The target is a DUF6301 family protein from Actinomycetes.

Target sequence: MAEFRIVTEDELRPVLGTLNSMDWPVPFDMVPELFQQLGWEKQRRKGGKTSFPISFPIVSVGDLQGELSRVEFRVSDTLPGASVENEGVVERAFPEAVRVVSSCLGVEPTDTPWVDPGVQWNLDGGRQINLIQGEKTIELLYWSKRLADIERYERSRGVDPAHDLDDRE

Starting binder sequence: MENLEELARRLRAILVIELIREAAKRGRSFSLEDIIDQAEELIEKFSPQDIAAHIPDAVSFLMEELEDLEEEEN

The two are predicted to dock like this:
């Protein structure tokens, strides 16, 4: 029996299906309705709890000039700490997470995230999904076209986010 | 050992203390009322066992919520 749980296709498909079917750009004022539709519980501002049966199922959203810019949530259990052993658990589980997301989307990833280890889908219409292989958990980052284009621009200019962004807030 | 009500009470105290410590490390100051309200809301939404297993993540999550509240006031 697996000790490190990854969300199933049946659990993830309704979430990605809902996000993919929305009329982007989505006004940020729609977030409460989105959470209600997904059965998610919103915290006061931009955080919340998903309905996934995983440990510590947090979600965060972003507001970019009044538009929903990102929906970011964990798709696996969260290990209690970062360690070589725990990084290995995540690494070994990551291919299954890729398979689950690819199945829900009907397409394979074609790219990699800019900063973190993982895989990336670039959706029709310019939205972007990153699946991040973290130190103790696996996260899915669902980004609007506008947010993705900002990163695409910076990446195309050869900006090093670790060095060139240290003077930003 | 402990029933869930007692665990939740202890977790609230732990979260409040850790949030005060983390705010100090970041050079931030939040009202005690906001810190307590955020900790209590997290405990209402997440099980005490989940919070207890993931204290650093819970603190990081709540710090983001507190920082967003402060930005709204400024």
């Amino acid at each position: 029996m697996a000790e490190f749980r990854i969300v199933t296709e049946d659990e993830l498909r309704p979430v990605l299906g809902t996000l993919n079917s929305m009329d982007w750009p989505v006004p940020f004022d729609m977030v409460p309705e989105l959470f209600q539709q997904l059965g998610w519980e919103k915290q006061r501002r931009k955080g919340g709890k998903t309905s996934f049966p995983i440990s510590f199922p947090i979600v965060s959203v972003g507001d970019l000039q009044g538009e929903l810019s990102r929906v970011e949530f964990r798709v696996s259990d969260t290990l209690p700490g970062a360690s070589v052993e725990n990084e290995g658990v995540v690494e070994r589980a990551f291919p299954e997470a890729v398979r689950v997301v690819s199945s829900c989307l009907g397409v394979e990833p074609t790219d990699t995230p800019w900063v973190d280890p993982g895989v990336q889908w670039n959706l029709d219409g310019g939205r972007q999904i990153n699946l991040i292989q973290g130190e103790k958990t696996i996260e899915l980052l669902y980004w609007s076209k506008r947010l993705a284009d900002i990163e695409r621009y910076e990446r195309s200019r050869g900006v090093d986010p670790a060095h060139d962004l240290d003077d930003r807030e | 050992m402990e029933n869930l009500e007692e665990l939740a009470r202890r977790l609230r105290a732990i979260l409040v203390i850790e949030l005060i410590r983390e705010a100090a490390k970041r050079g931030r100051s939040f009202s005690l009322e906001d810190i307590i309200d955020q900790a209590e809301e997290l405990i209402e939404k997440f099980s005490p066992q989940d919070i207890a297993a993931h204290i650093p993540d819970a603190v990081s999550f709540l710090m983001e919520e507190l920082e967003d509240l402060e930005e709204e006031e400024n």

All structures and binding outcomes here are computational predictions, not measurements.

## Mutant 1

Q: What's the likely effect of E41N/A53G/L62F?

A: A predicted loss in binding. In the starting binder, Glu41 rests against target Gln43 and forms a salt bridge with target Arg44, while Ala53 and Leu62 only graze the target. Neutral asparagine cannot keep that charge pair, which may contribute, but the mutant has no reliable bound model to check. The starting binder remains the parent sequence.

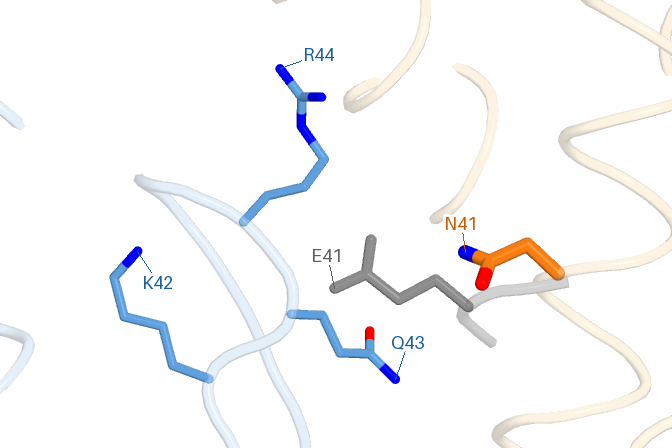
E41N beside target Lys42, Gln43 and Arg44, with the old side chain gray, the new one orange and target residues blue. In every panel, a dashed line is a polar contact in that particular model; the text follows the consensus of the predictions, so the two can differ.

## Mutant 2

Q: How does E41Q/L42F/K45R/E65M change affinity for the target?

A: It is predicted to lower it. The parent's Glu65 hydrogen-bonds to the backbone of the target loop at Arg45, Lys46 and Gly47. A carboxylate suits a run of backbone NH groups, and methionine is a poor substitute. The binder's Glu41 also loses its charge. Either could matter, though the mutant's placement is uncertain. The parent sequence stays.

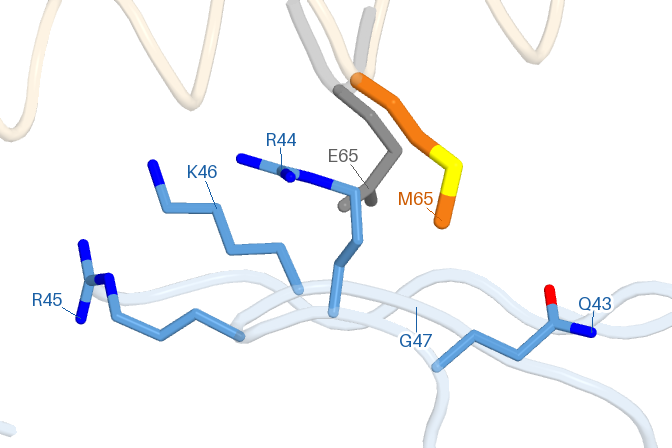
E65M beside the target loop from Gln43 to Gly47.

## Mutant 3

Q: Is H54N/L69I/E72Q a stronger binder, a weaker binder, or no change?

A: A stronger binder, by prediction. Binder Asn54 keeps the histidine's contact with target Phe56 but gives up its packing and hydrogen bond with Thr78. Binder Ile69 settles against target Arg44, which leucine only brushed. Binder Gln72 still touches target Arg45, whose salt bridge passes to binder Asp68. The new contacts may outweigh the losses, which include binder Ala58's packing against target Phe56. All three mutations enter the parent sequence.

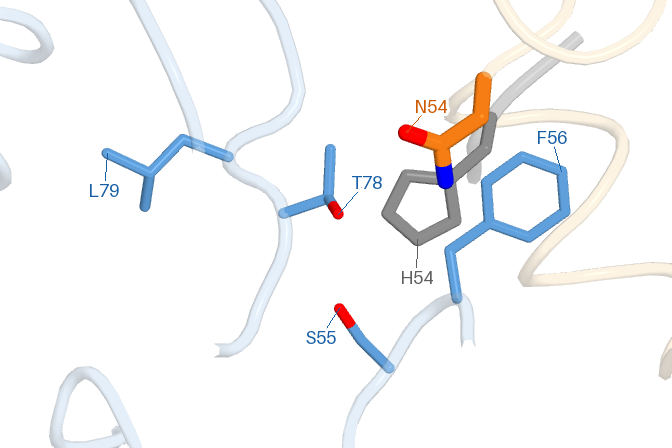
H54N with target Ser55, Phe56, Thr78 and Leu79.

## Mutant 4

Q: What's the likely effect of L42H/N54I/E64W?

A: A large predicted loss in binding. Tryptophan removes binder Glu64's salt bridge with target Arg70, isoleucine puts a branched, nonpolar group in the binder loop beside target Phe56, and histidine replaces a leucine that hardly reaches target Gln43. With no dependable complex, the cause cannot be assigned. The mutant is discarded.

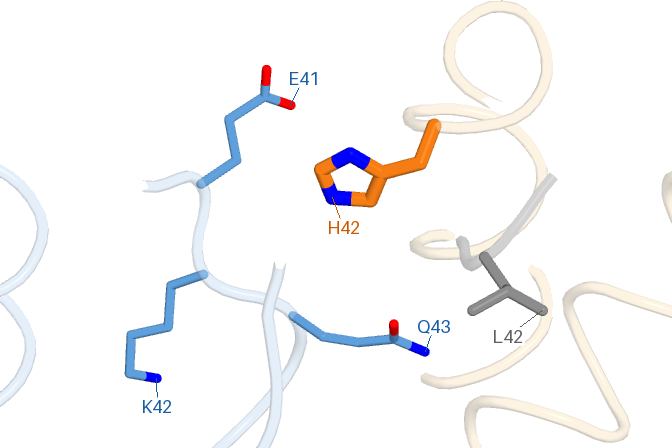
L42H, overlaid on the parent's pose, near target Glu41, Lys42 and Gln43.

## Mutant 5

Q: How does Q38E/E64R/E65V change affinity for the target?

A: Predicted affinity falls sharply. In the parent, Gln38 hydrogen-bonds to target Gln43, Glu64 pairs with target Arg70, and Glu65 holds the target loop's backbone. Arginine at 64 would face a like charge, and valine's side chain cannot hydrogen-bond. Both are plausible causes, although no convincing bound arrangement emerges. The parent sequence is unchanged.

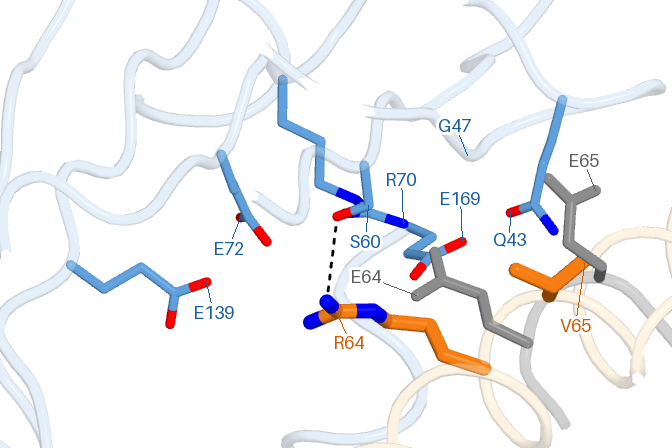
E64R/E65V with target residues including Gln43, Gly47, Ser60 and Arg70.

## Mutant 6

Q: Which bin fits E41L/F46N/D57A/I69Q: stronger binder, weaker binder, or no change?

A: A much weaker binder, as modelled. The parent's Phe46 nestles among target Lys49, Phe56, Pro57 and Ile58, and its Asp57 forms salt bridges with target Arg74 and Lys136. Removing both the ring and the charge probably helps explain why the mutant finds no clear position on the target. None of the four mutations is kept.

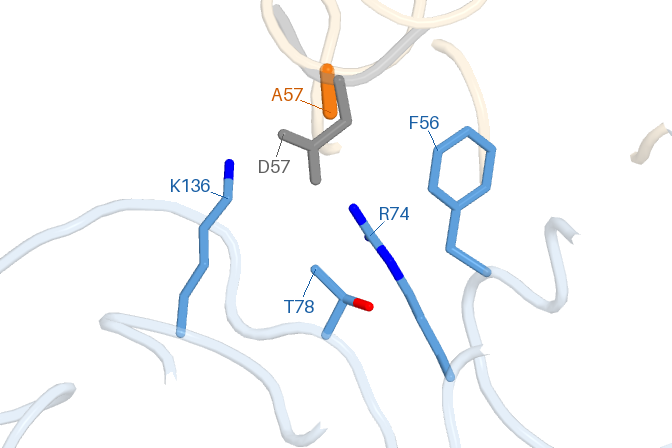
D57A, overlaid on the parent's pose, with target Phe56, Arg74, Thr78 and Lys136.

## Mutant 7

Q: What's the likely effect of A53D?

A: A predicted gain in binding. Binder Ala53 scarcely reaches target Pro80, whereas the longer aspartate lies against it. As the only mutation, it earns the credit. No new salt bridge appears, so added reach is the simplest inference. Asp53 joins the parent sequence.

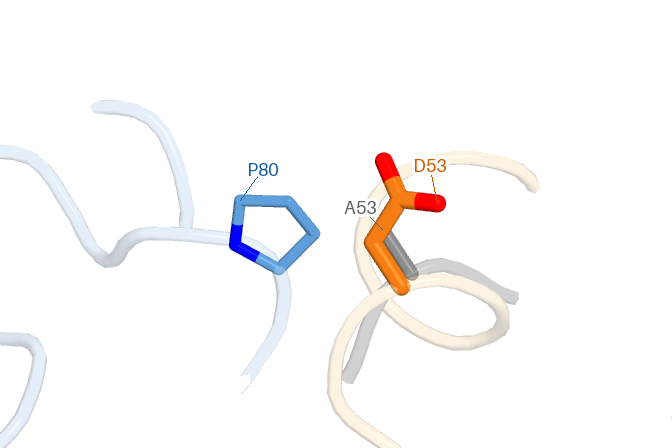
A53D beside target Pro80.

## Mutant 8

Q: How does E41H/E64F/E65D change affinity for the target?

A: It is expected to lower it. The parent's Glu65 now hydrogen-bonds along the target backbone from Arg44 to Gly47. Aspartate, equally charged but one carbon shorter, reaches only Gly47, suggesting that length matters. Binder Phe64 trades the salt bridge with target Arg70 for packing against Lys46 and Ser60. Binder His41 still touches target Gln43, but binder Gln38 loses its backbone hydrogen bond there. The parent sequence stands.

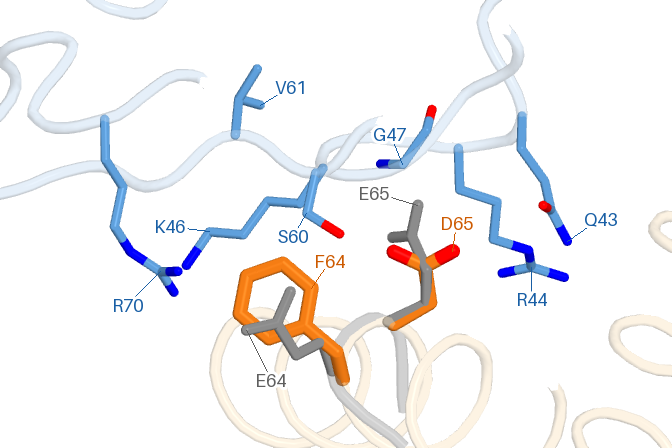
E64F/E65D with target residues including Arg44, Lys46, Gly47, Ser60 and Arg70.

## Mutant 9

Q: Is K45P/F46R/D57E/E71R a stronger binder, a weaker binder, or no change?

A: A far weaker binder, by prediction. The parent's Lys45 makes a backbone hydrogen bond to target Lys49, and proline may distort the helix that positions it. Arginine at binder position 46 would bring a charge to a largely nonpolar patch, next to that same target lysine. These remain inferences, since the complex is poorly defined. Nothing carries forward.

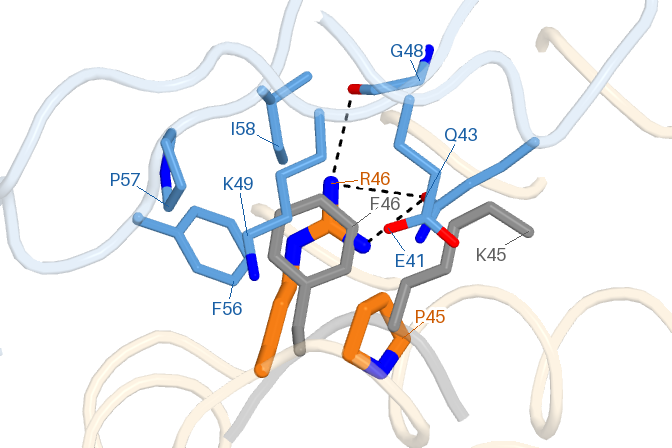
K45P/F46R with target residues including Glu41, Lys49, Phe56, Pro57 and Ile58.

## Mutant 10

Q: What's the likely effect of F46V/D50T/Q72W?

A: A large loss in computed binding. Valine is nonpolar but probably too small to cover the patch that binder Phe46 occupies. Replacing binder Asp50 may also disturb its contacts with target Ser55 and Phe56, while binder Gln72 only skims target Arg45. The mutant cannot be placed reliably and is dropped.

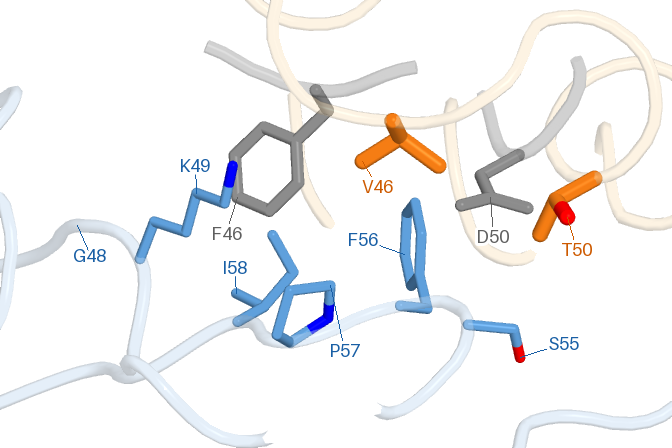
F46V/D50T with target Gly48, Lys49 and Ser55 through Ile58.

## Mutant 11

Q: How does E41D/D57L/E65Q change affinity for the target?

A: It greatly lowers predicted affinity. Leucine cannot reproduce binder Asp57's salt bridges with target Arg74 and Lys136. Glutamine matches binder Glu65 in length but lacks its charge, so it may hold the target loop less well. No trustworthy bound structure is available to confirm either idea, and the parent sequence stays.

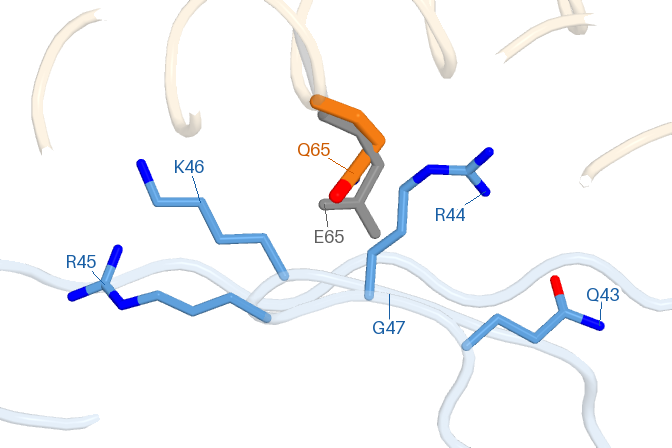
E65Q beside target Gln43 through Gly47.

## Mutant 12

Q: Which bin fits I51Q/E65R/Q72M: stronger binder, weaker binder, or no change?

A: A much weaker predicted binder. The parent's Ile51 and Gln72 make only glancing contacts, so suspicion falls on the loss of its Glu65. Arginine would present a positive hydrogen-bond donor to a target loop already rich in donors and positive charge. The mutant's binding mode is unresolved, and it is set aside.

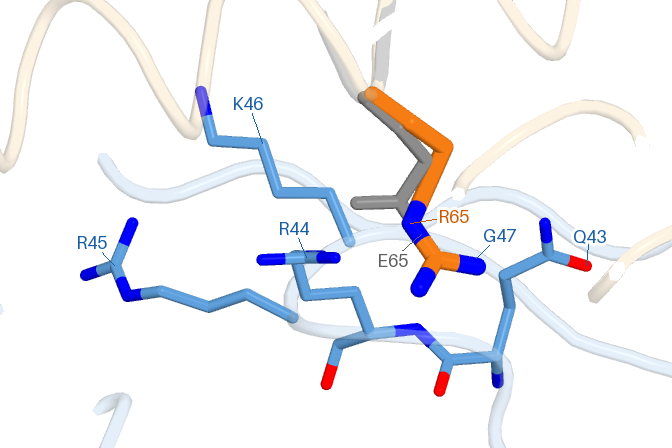
E65R, overlaid on the parent's pose, with target Gln43 through Gly47.

## Mutant 13

Q: What's the likely effect of K45L/F46M/I69V?

A: A predicted loss in binding. Binder Leu45 keeps the backbone hydrogen bond to target Lys49. Binder Met46 touches the same residues as phenylalanine, though a flexible chain may fit less snugly than a ring, and the smaller Val69 nearly loses target Arg44. Elsewhere, binder Glu41 gains a salt bridge with target Arg44, but binder Asp53 leaves target Pro80 and binder Glu65 loses part of its hold on the loop. The parent sequence is retained.

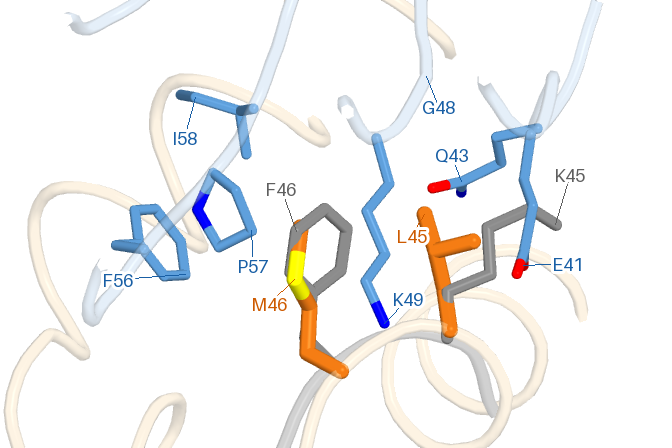
K45L/F46M with target residues including Glu41, Gly48, Lys49, Phe56 and Ile58.

## Mutant 14

Q: How does Q38V/F46Q/D53A/E64K change affinity for the target?

A: Modelled affinity drops steeply. The binder loses Gln38's side-chain hydrogen bond to target Gln43, swaps its Phe46 ring for a polar amide, undoes the favorable A53D and reverses the charge facing target Arg70. Several of these may add up, but there is no credible complex to inspect. The mutant is not kept.

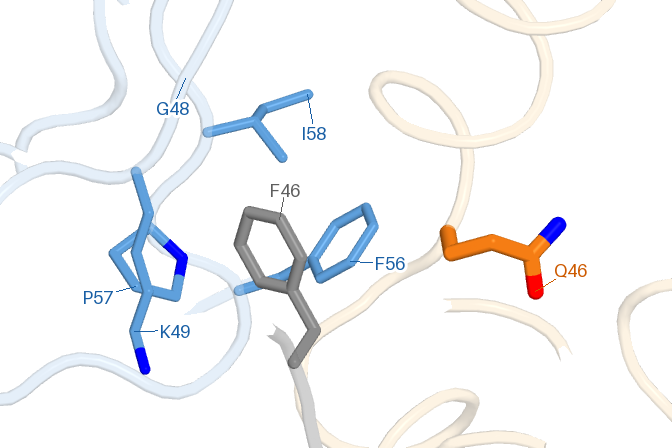
F46Q, overlaid on the parent's pose, with target Gly48, Lys49, Phe56, Pro57 and Ile58.

## Mutant 15

Q: Is L42H/K45I/S47D a stronger binder, a weaker binder, or no change?

A: A much stronger binder, by prediction. Binder His42 hydrogen-bonds to target Gln43, which leucine only grazed. Binder Ile45 gives up lysine's hydrogen bond to target Lys42, keeps the backbone bond to Lys49, and lies against target Glu41, Gln43 and Lys49. Binder Asp47 makes no lasting contact. Binder Ile51 now meets target Phe56, while binder Glu65 sheds some loop contacts.

Better packing, the new hydrogen bond and a more negative binder facing a basic site may all help. L42H also appeared in mutant 4, so a combination's result need not describe each member. All three mutations enter the parent sequence.

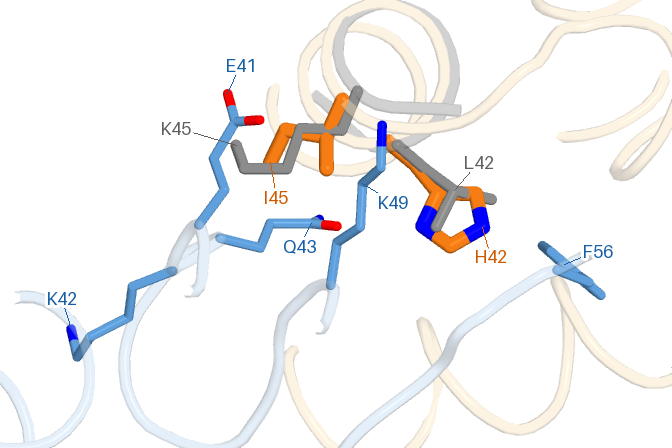
L42H/K45I with target Glu41, Lys42, Gln43, Lys49 and Phe56.

## Mutant 16

Q: What's the likely effect of Q38V/A58S/E64V/E67I?

A: A predicted gain in binding. Binder Val38 loses the side-chain hydrogen bond to target Gln43 but keeps the backbone one and still touches Arg44. Binder Val64 exchanges the salt bridge with target Arg70 for contact with Lys46, while binder Ser58 and Ile67 make little or no contact. Binder Glu41 regains its salt bridge with target Arg44, but binder Glu65 loses its hydrogen bonds to target Arg45 and Lys46. These mixed changes do not clearly explain the gain. All four mutations are kept.

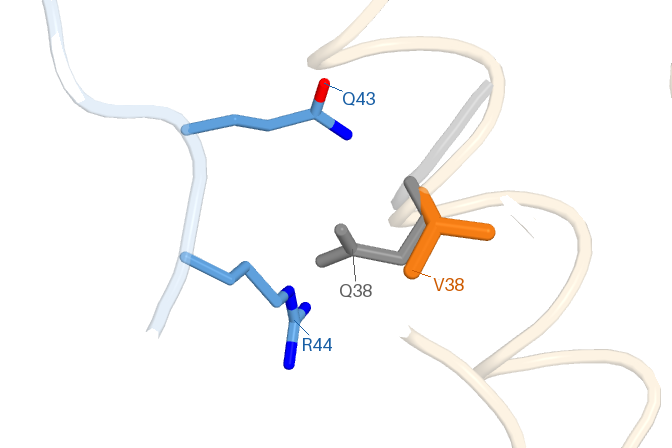
Q38V beside target Gln43 and Arg44.

## What the target wants

Mutant 16 is the best design overall, with a confidently modelled interface and far better predicted binding than the start. It combines the mutations of mutants 3, 7, 15 and 16.

Final sequence: MENLEELARRLRAILVIELIREAAKRGRSFSLEDIIDVAEEHIEIFDPQDIADNIPDSVSFLMVELIDIEEQEN

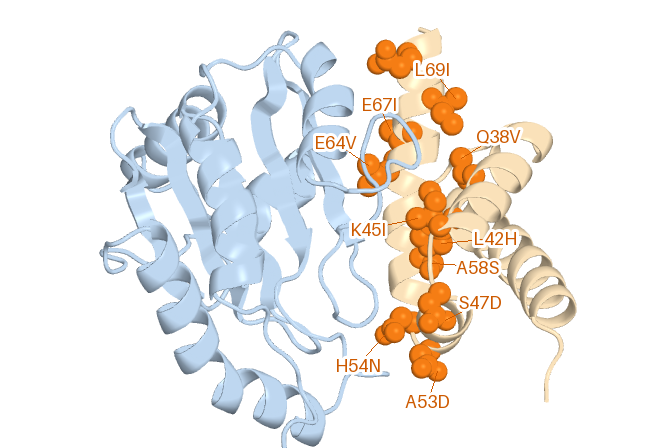
The final complex, with the target pale blue, the binder pale orange and side chains that differ from the start as orange spheres.

The predictions favor keeping three apparent anchors on the binder: aromatic Phe46 against target Lys49, Phe56, Pro57 and Ile58; acidic Asp57 between target Arg74 and Lys136; and the long carboxylate of Glu65 at the target loop around Gly47. Every mutant that replaces one of these, or binder Glu41 beside target Gln43 and Arg44, fares worse, though always with other mutations present.

Around them, the favored binder has Asp53 against target Pro80, the only mutation tested alone. It also has hydrogen-bonding His42 and Asn54 at target Gln43 and Lys136 respectively, nonpolar Ile45 and Ile69 along target Lys49 and Arg44, and acidic Asp68 by target Arg45 and Lys46. Valine is accepted at binder positions 38 and 64, so some polar contacts are dispensable.

The predictions argue against small, polar or flexible replacements for binder Phe46, removing the charge of Asp57, and shortening, neutralizing or reversing Glu65. Adding positive charge opposite this arginine- and lysine-rich surface also appears unfavorable.